# A nanobody interface with a Spirochaetota cell shape determination protein

The target was a cell shape determination protein from Spirochaetota.

Target sequence: MSKKTATRTSRPITEYGAISTVLGRETSFSGILNFQRPLEISGEFQGEIESEGFLLISEGAKIRANIKAGTVIVGGEITGNVIATEKLEMLSTGKVNGNIKTSKLQIADGVIFDGNCEMIQPNKD

Starting nanobody, numbered sequentially like the target: QVQLVESGGGLVQAEGSLRLSCLVSGDVPPINIMGWYRQAPGKQREFVARILEDIFIKYADSVRGRFTISKDNSKKTLYLQMGSLQPEDTAVYYCRLLGSGVYWGQGTQVTVSS

All structures and outcomes below were computed, so each comparison rests on a model's prediction and none on an experiment.

## The CDR3 backbone and the CDR2 contacts

The first variant introduced G99Y into CDR3, where glycine formed a backbone-to-backbone hydrogen bond with target S92. It was predicted to engage the target far less strongly than the template, the best design so far and here still the starting nanobody. No reliable pose emerged. Such a close backbone approach probably left little room for a ring, or required a conformation that favored glycine.

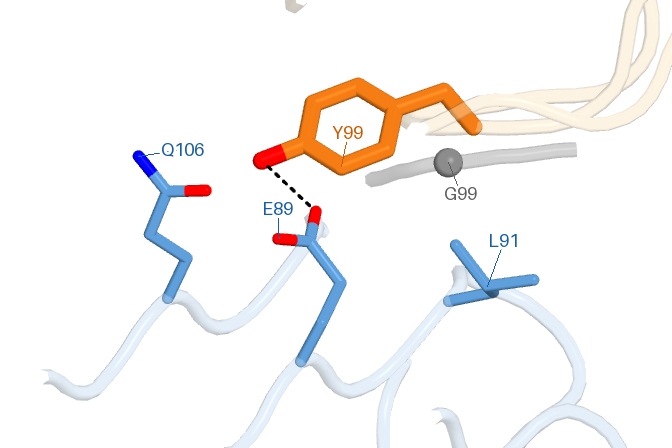
Binder mutation G99Y near target E89, L91 and Q106, with the old side chain in gray, the new one in orange and target residues in blue. Here and below, any dashes link polar atoms that lie close in one sampled model; some don't hold up in repeat predictions, and the text doesn't count them.

L52I altered a CDR2 leucine that rested against target L56 and I73. The computed verdict was much worse, with no dependable placement of the binder. Isoleucine is equally hydrophobic but branches nearer the backbone, suggesting that this site was sensitive to shape.

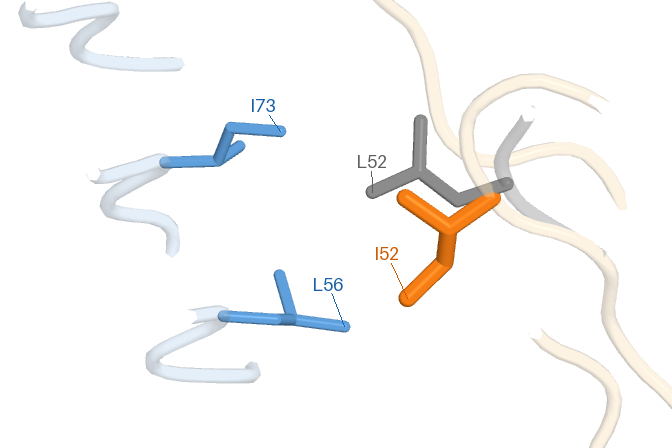
L52I, laid onto the template's pose, with target L56 and I73.

E53K and S100N were tested together. Binder E53 had no persistent target contact, while S100 grazed target S92, A108 and D109. With both mutations, predicted binding appeared enhanced, and the variant became the template. K53 lay against target F54, and N100 kept the light contacts of serine. The lysine's hydrocarbon stem may have helped, although neither mutation was isolated.

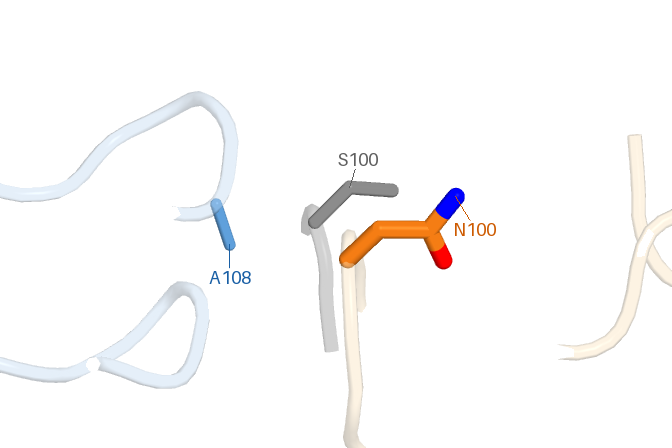
S100N beside target A108.

R50H replaced a CDR2 arginine that formed a salt bridge with target E40. Engagement was expected to improve when the binder took on histidine, and the mutation was carried forward. H50 hydrogen-bonded to target E40, while binder I33 gained packing against target L56. Binder K58 also came to rest on target E40 and hydrogen-bonded to target S42. The shorter side chain plausibly let its neighbors settle closer, outweighing the lost salt bridge.

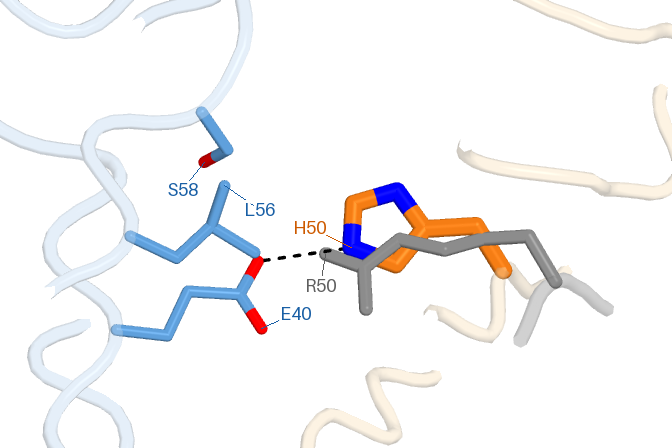
R50H with target E40, L56 and S58.

The next variant paired D54N, at a position without stable target contact, with G101N, where glycine only brushed target S92. Relative to the template, the pair made the modelled interaction stronger, and both were retained. N54 lightly touched target I19, and N101 still brushed target S92. These marginal contacts did not explain the gain.

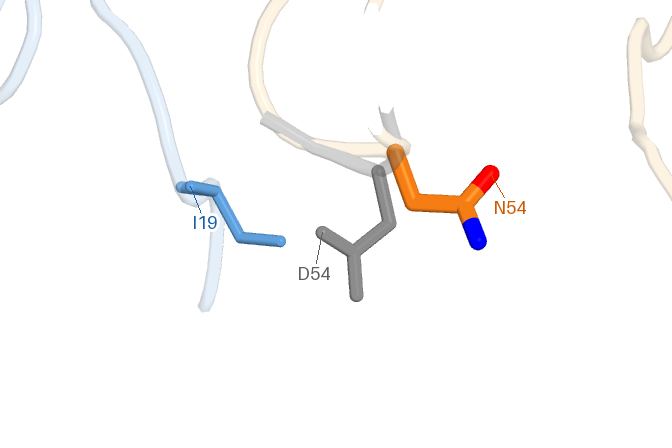
D54N beside target I19.

## The surface around target L56 and I73

I33W enlarged a CDR1 residue that sat against target L56 and L91, while H50R restored arginine in place of the histidine bonded to target E40. This variant was predicted to engage far more weakly than the template and yielded no credible pose. Tryptophan may have crowded the target leucines, and the reversion undid an earlier gain, so either could have contributed.

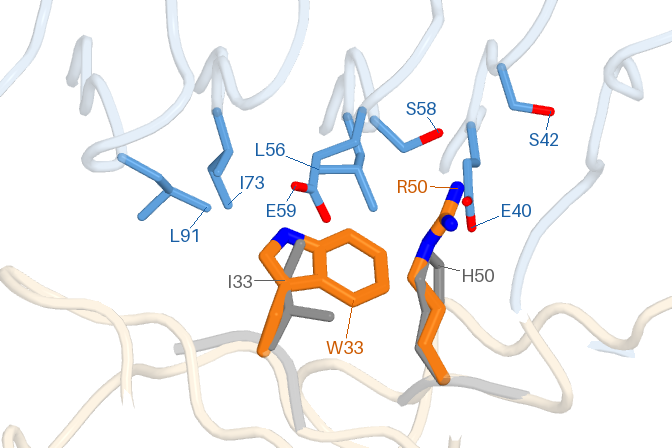
I33W and H50R, laid onto the template's pose, with target residues including E40, L56 and L91.

P30E changed a CDR1 proline with no lasting target contact, and the accompanying L52V shortened the leucine resting on target I73. The prediction was markedly worse. The pose shifted, V52 only skimmed target L56 and I73, and binder I33 lost its packing against target L56. E30 made no consistent contact. Valine, branched like isoleucine but shorter, probably filled the site poorly, although it was not tested alone.

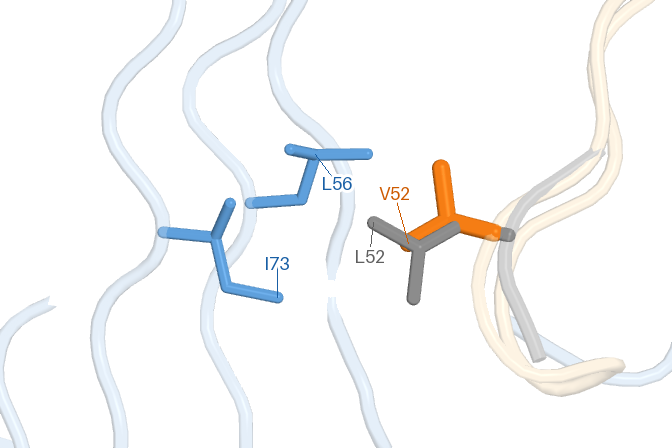
L52V with target L56 and I73.

K53L replaced a lysine that by then touched target F54 only lightly. In its presence, computed binding appeared essentially unaffected, and the template was kept. L53 made a similarly faint contact. Binder I55 gained packing against target I13, while binder K58 lost packing against target S42. Positive charge at position 53 therefore seemed dispensable.

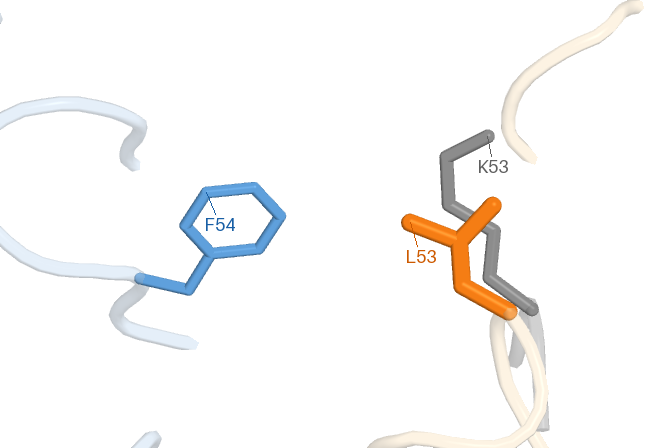
K53L beside target F54.

K53L was then combined with P30E and M34L, two CDR1 mutations at positions lacking regular target contact. With all three, engagement was expected to be enhanced, and this variant became the template. L53 now grazed target I73, while E30 and L34 still made no stable contact. Binder K58 gained a salt bridge with target E40 and lost packing against target S42. Since K53L alone had been neutral, the CDR1 mutations may have adjusted the loop indirectly, separately or in concert with it.

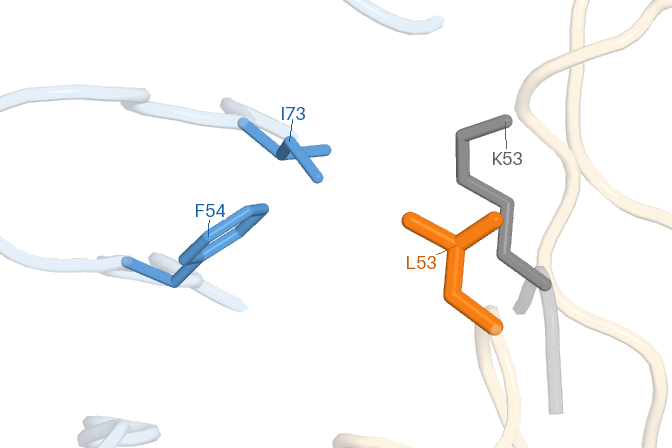
K53L with target F54 and I73.

## The contacts around target L91 and E40

H50R again replaced the histidine bonded to target E40, this time alongside L98D, at a CDR3 leucine lying against target L91 and T93. Relative to the template, the pair made the predicted interaction much weaker, leaving no trustworthy pose. Aspartate would have put a charge against a largely nonpolar surface near the acidic target E59, but its effect could not be separated from the reversion.

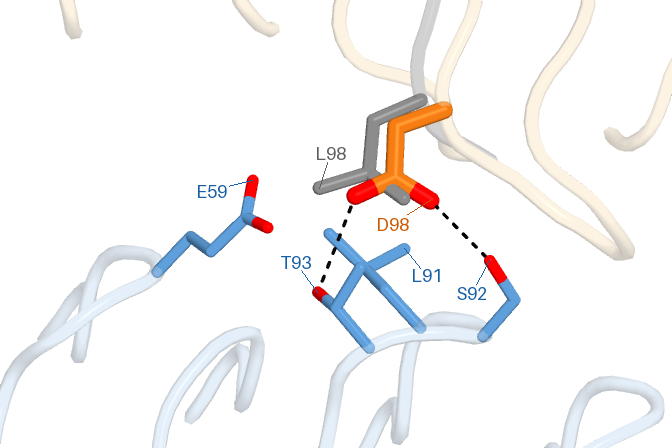
L98D with target E59, L91, S92 and T93.

I33F alone substituted a ring for the isoleucine nestled against target L56 and L91. The variant was computed to engage far less strongly than the template, and the model could not place it with confidence. Together with the tryptophan variant, this suggested that the space between the target leucines suited a compact aliphatic side chain.

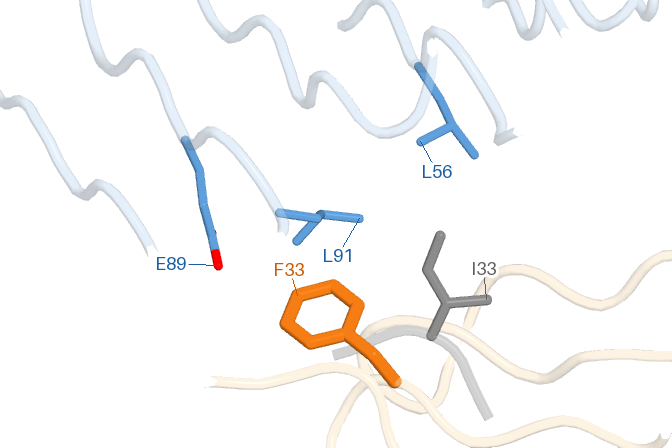
I33F with target L56, E89 and L91.

One variant combined I55P, R96L and N100F. Binder I55 formed a backbone hydrogen bond with target S20 and leaned on target P38 and F54. Binder R96 formed a salt bridge with target E59, and N100 grazed target S92, A108 and D109. The modelled outcome was far worse, with no convincing pose. Proline restricts the backbone and lacks an amide hydrogen, while leucine cannot form a salt bridge, so contacts in both loops may have been disrupted at once.

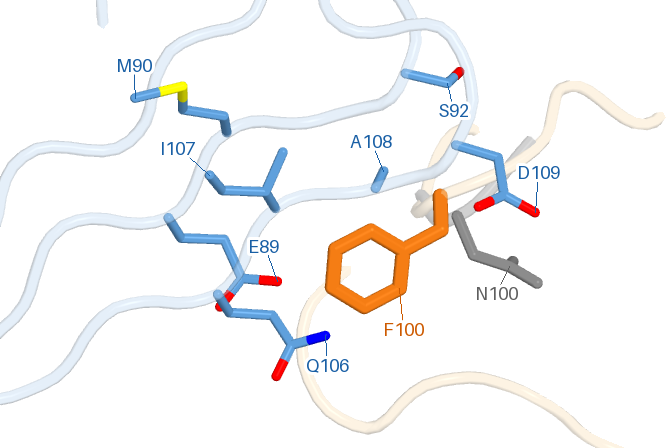
N100F, laid onto the template's pose, with target residues including S92, A108 and D109.

## The site around target F54 and its neighbors

F56M changed the binder's most extensively packed residue, which lay against target S20, P38, L39, E40, F54, L55 and L56. It came with N100Y, at the asparagine lightly touching target S92, A108 and D109. In their presence, predicted binding appeared greatly diminished. M56 no longer packed against target S20 or L55, binder L52 lost its packing on target I73, and binder I55 lost that on target P38. Y100 did gain a backbone hydrogen bond with target D109, and binder L53 settled against target F54. These additions probably could not offset the looser fit of a flexible methionine in the ring's place.

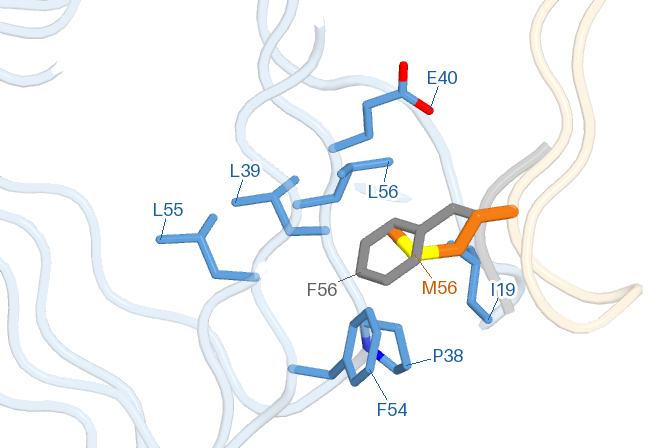
F56M with target residues including P38, L39, E40, F54 and L56.

K58Y replaced a lysine that packed against target V22 and E40, formed a salt bridge with the latter and hydrogen-bonded to target S42. It was paired with G99W, at the glycine bonded to the backbone of target S92. With these mutations, engagement was expected to be severely impaired, and no reliable pose was found. Tyrosine had already been poorly tolerated at position 99, so tryptophan there may have been sufficient, obscuring the cost of losing the lysine's charge.

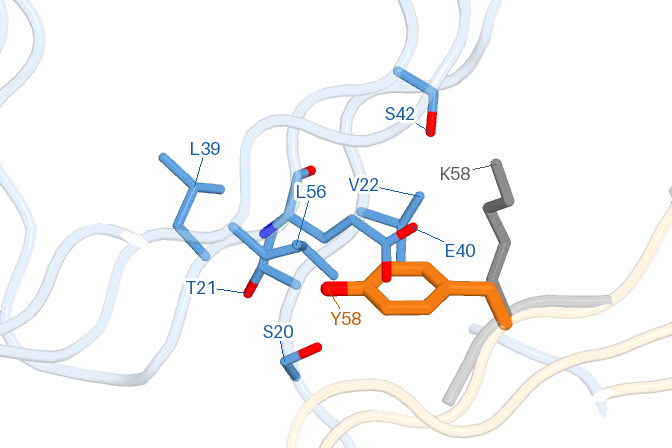
K58Y, laid onto the template's pose, with target residues including V22, E40 and S42.

I31F, L52F and V102A were introduced together. Binder I31 rested on target I73 and E89, L52 rested on target L56 and I73, and V102 brushed target S92 and T93. Relative to the template, the computed interaction became far weaker, with no well-defined pose. Two new rings converging on target I73 could have overfilled that surface, although no single mutation could be held responsible.

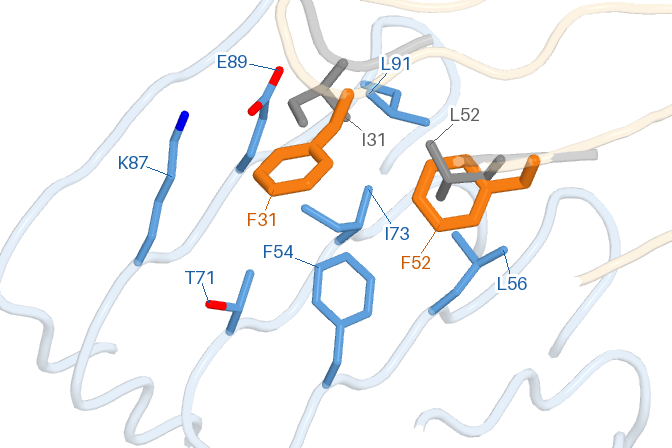
I31F and L52F with target residues including L56, I73 and E89.

Another variant combined I31W, at the isoleucine against target I73 and E89, with K58F, at the lysine engaging target V22, E40 and S42. It also carried N101H, at a light contact with target S92. It was predicted to engage much less strongly than the template and gave no dependable pose. Excess bulk at position 31 and the loss of polar bonds at position 58 were both plausible causes.

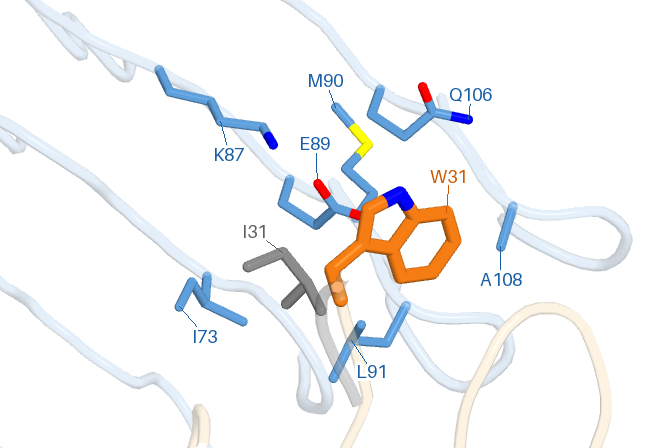
I31W, laid onto the template's pose, with target residues including I73, K87 and E89.

I57S altered a CDR2 isoleucine that only skimmed target A18, S20, V22 and E40. The computed verdict was worse, though less drastically so. S57 kept the light contacts except that with target A18. Isoleucine may have shielded the edge of the interface or supported the strand between binder F56 and K58, a role that its sparse contacts would understate.

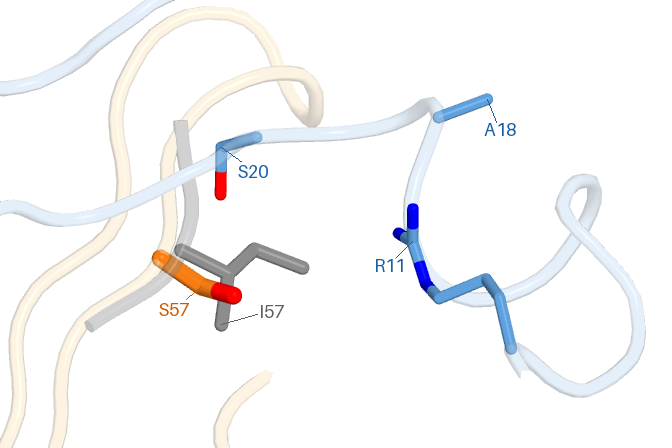
I57S with target R11, A18 and S20.

F56Y added a hydroxyl to the ring lodged among target P38, E40, F54 and their neighbors, while N101S shortened the asparagine grazing target S92. With both present, modelled binding appeared sharply diminished, and no credible pose remained. The closely packed site may have offered the hydroxyl neither room nor a partner, although N101S could also have contributed.

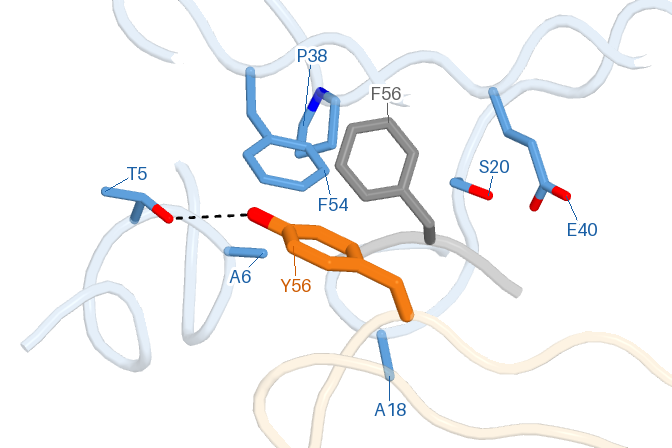
F56Y with target residues including S20, P38, E40 and F54.

F56G removed that same ring altogether. It came with L53F and V102K, at binder residues that lightly touched target I73 and target S92 and T93, respectively. Engagement was expected to be greatly impaired, and the binder could not be placed reliably. Losing the ring's broad packing was the likeliest cause, consistent with the other variants at position 56, although each included additional mutations.

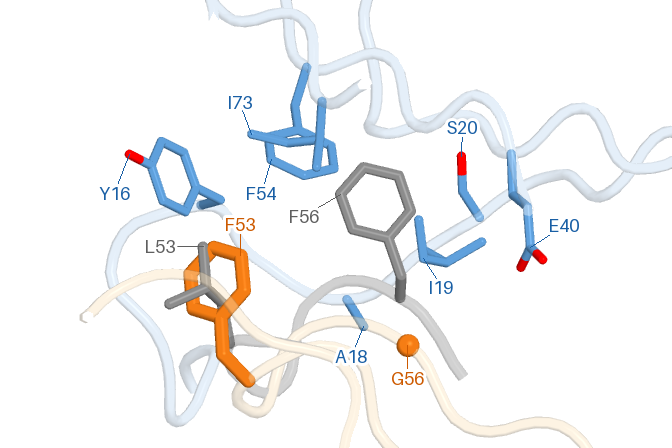
F56G and L53F with target residues including S20, E40, F54 and I73.

## The interface as a whole

The best design was the template established by P30E, M34L and K53L. It differed from the starting nanobody by P30E, M34L, R50H, E53L, D54N, S100N and G101N. It was predicted to bind far better than the start, although its modelled interface carried only moderate confidence.

Final sequence: QVQLVESGGGLVQAEGSLRLSCLVSGDVPEINILGWYRQAPGKQREFVAHILLNIFIKYADSVRGRFTISKDNSKKTLYLQMGSLQPEDTAVYYCRLLGNNVYWGQGTQVTVSS

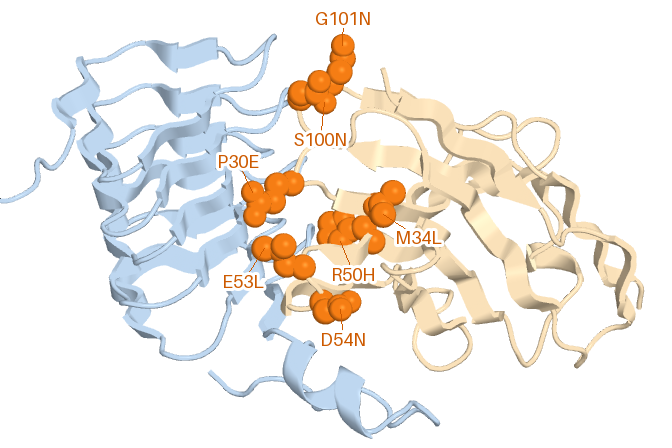
The final complex, with the target in pale blue, the binder in pale orange and side chains that differ from the start as orange spheres.

The predictions favored a close-fitting hydrophobic center. This comprised binder F56 against the target surface around P38 and F54, with I55 beside it and a backbone bond to target S20. It continued through binder L52, I33, I31 and L98, which together covered target L56, I73 and L91. Leucine at position 52 and isoleucine at position 33 had the most direct support, from single mutations. Isoleucine was also preferred to serine at position 57.

Around this center, the predictions favored histidine at binder position 50 and lysine at position 58 facing target E40, with glycine at position 99 against the backbone of target S92. Binder R96 paired with target E59, although its contribution was never isolated.

The predictions argued against aromatic side chains at positions 33 and 99 and branching near the backbone at position 52. Less directly, they argued against rings at positions 31, 52 and 58, acidic charge at position 98, proline at position 55 and replacement of F56. Apart from R50H, the computed gains came from combined mutations at the margins of the interface that left its hydrophobic center intact.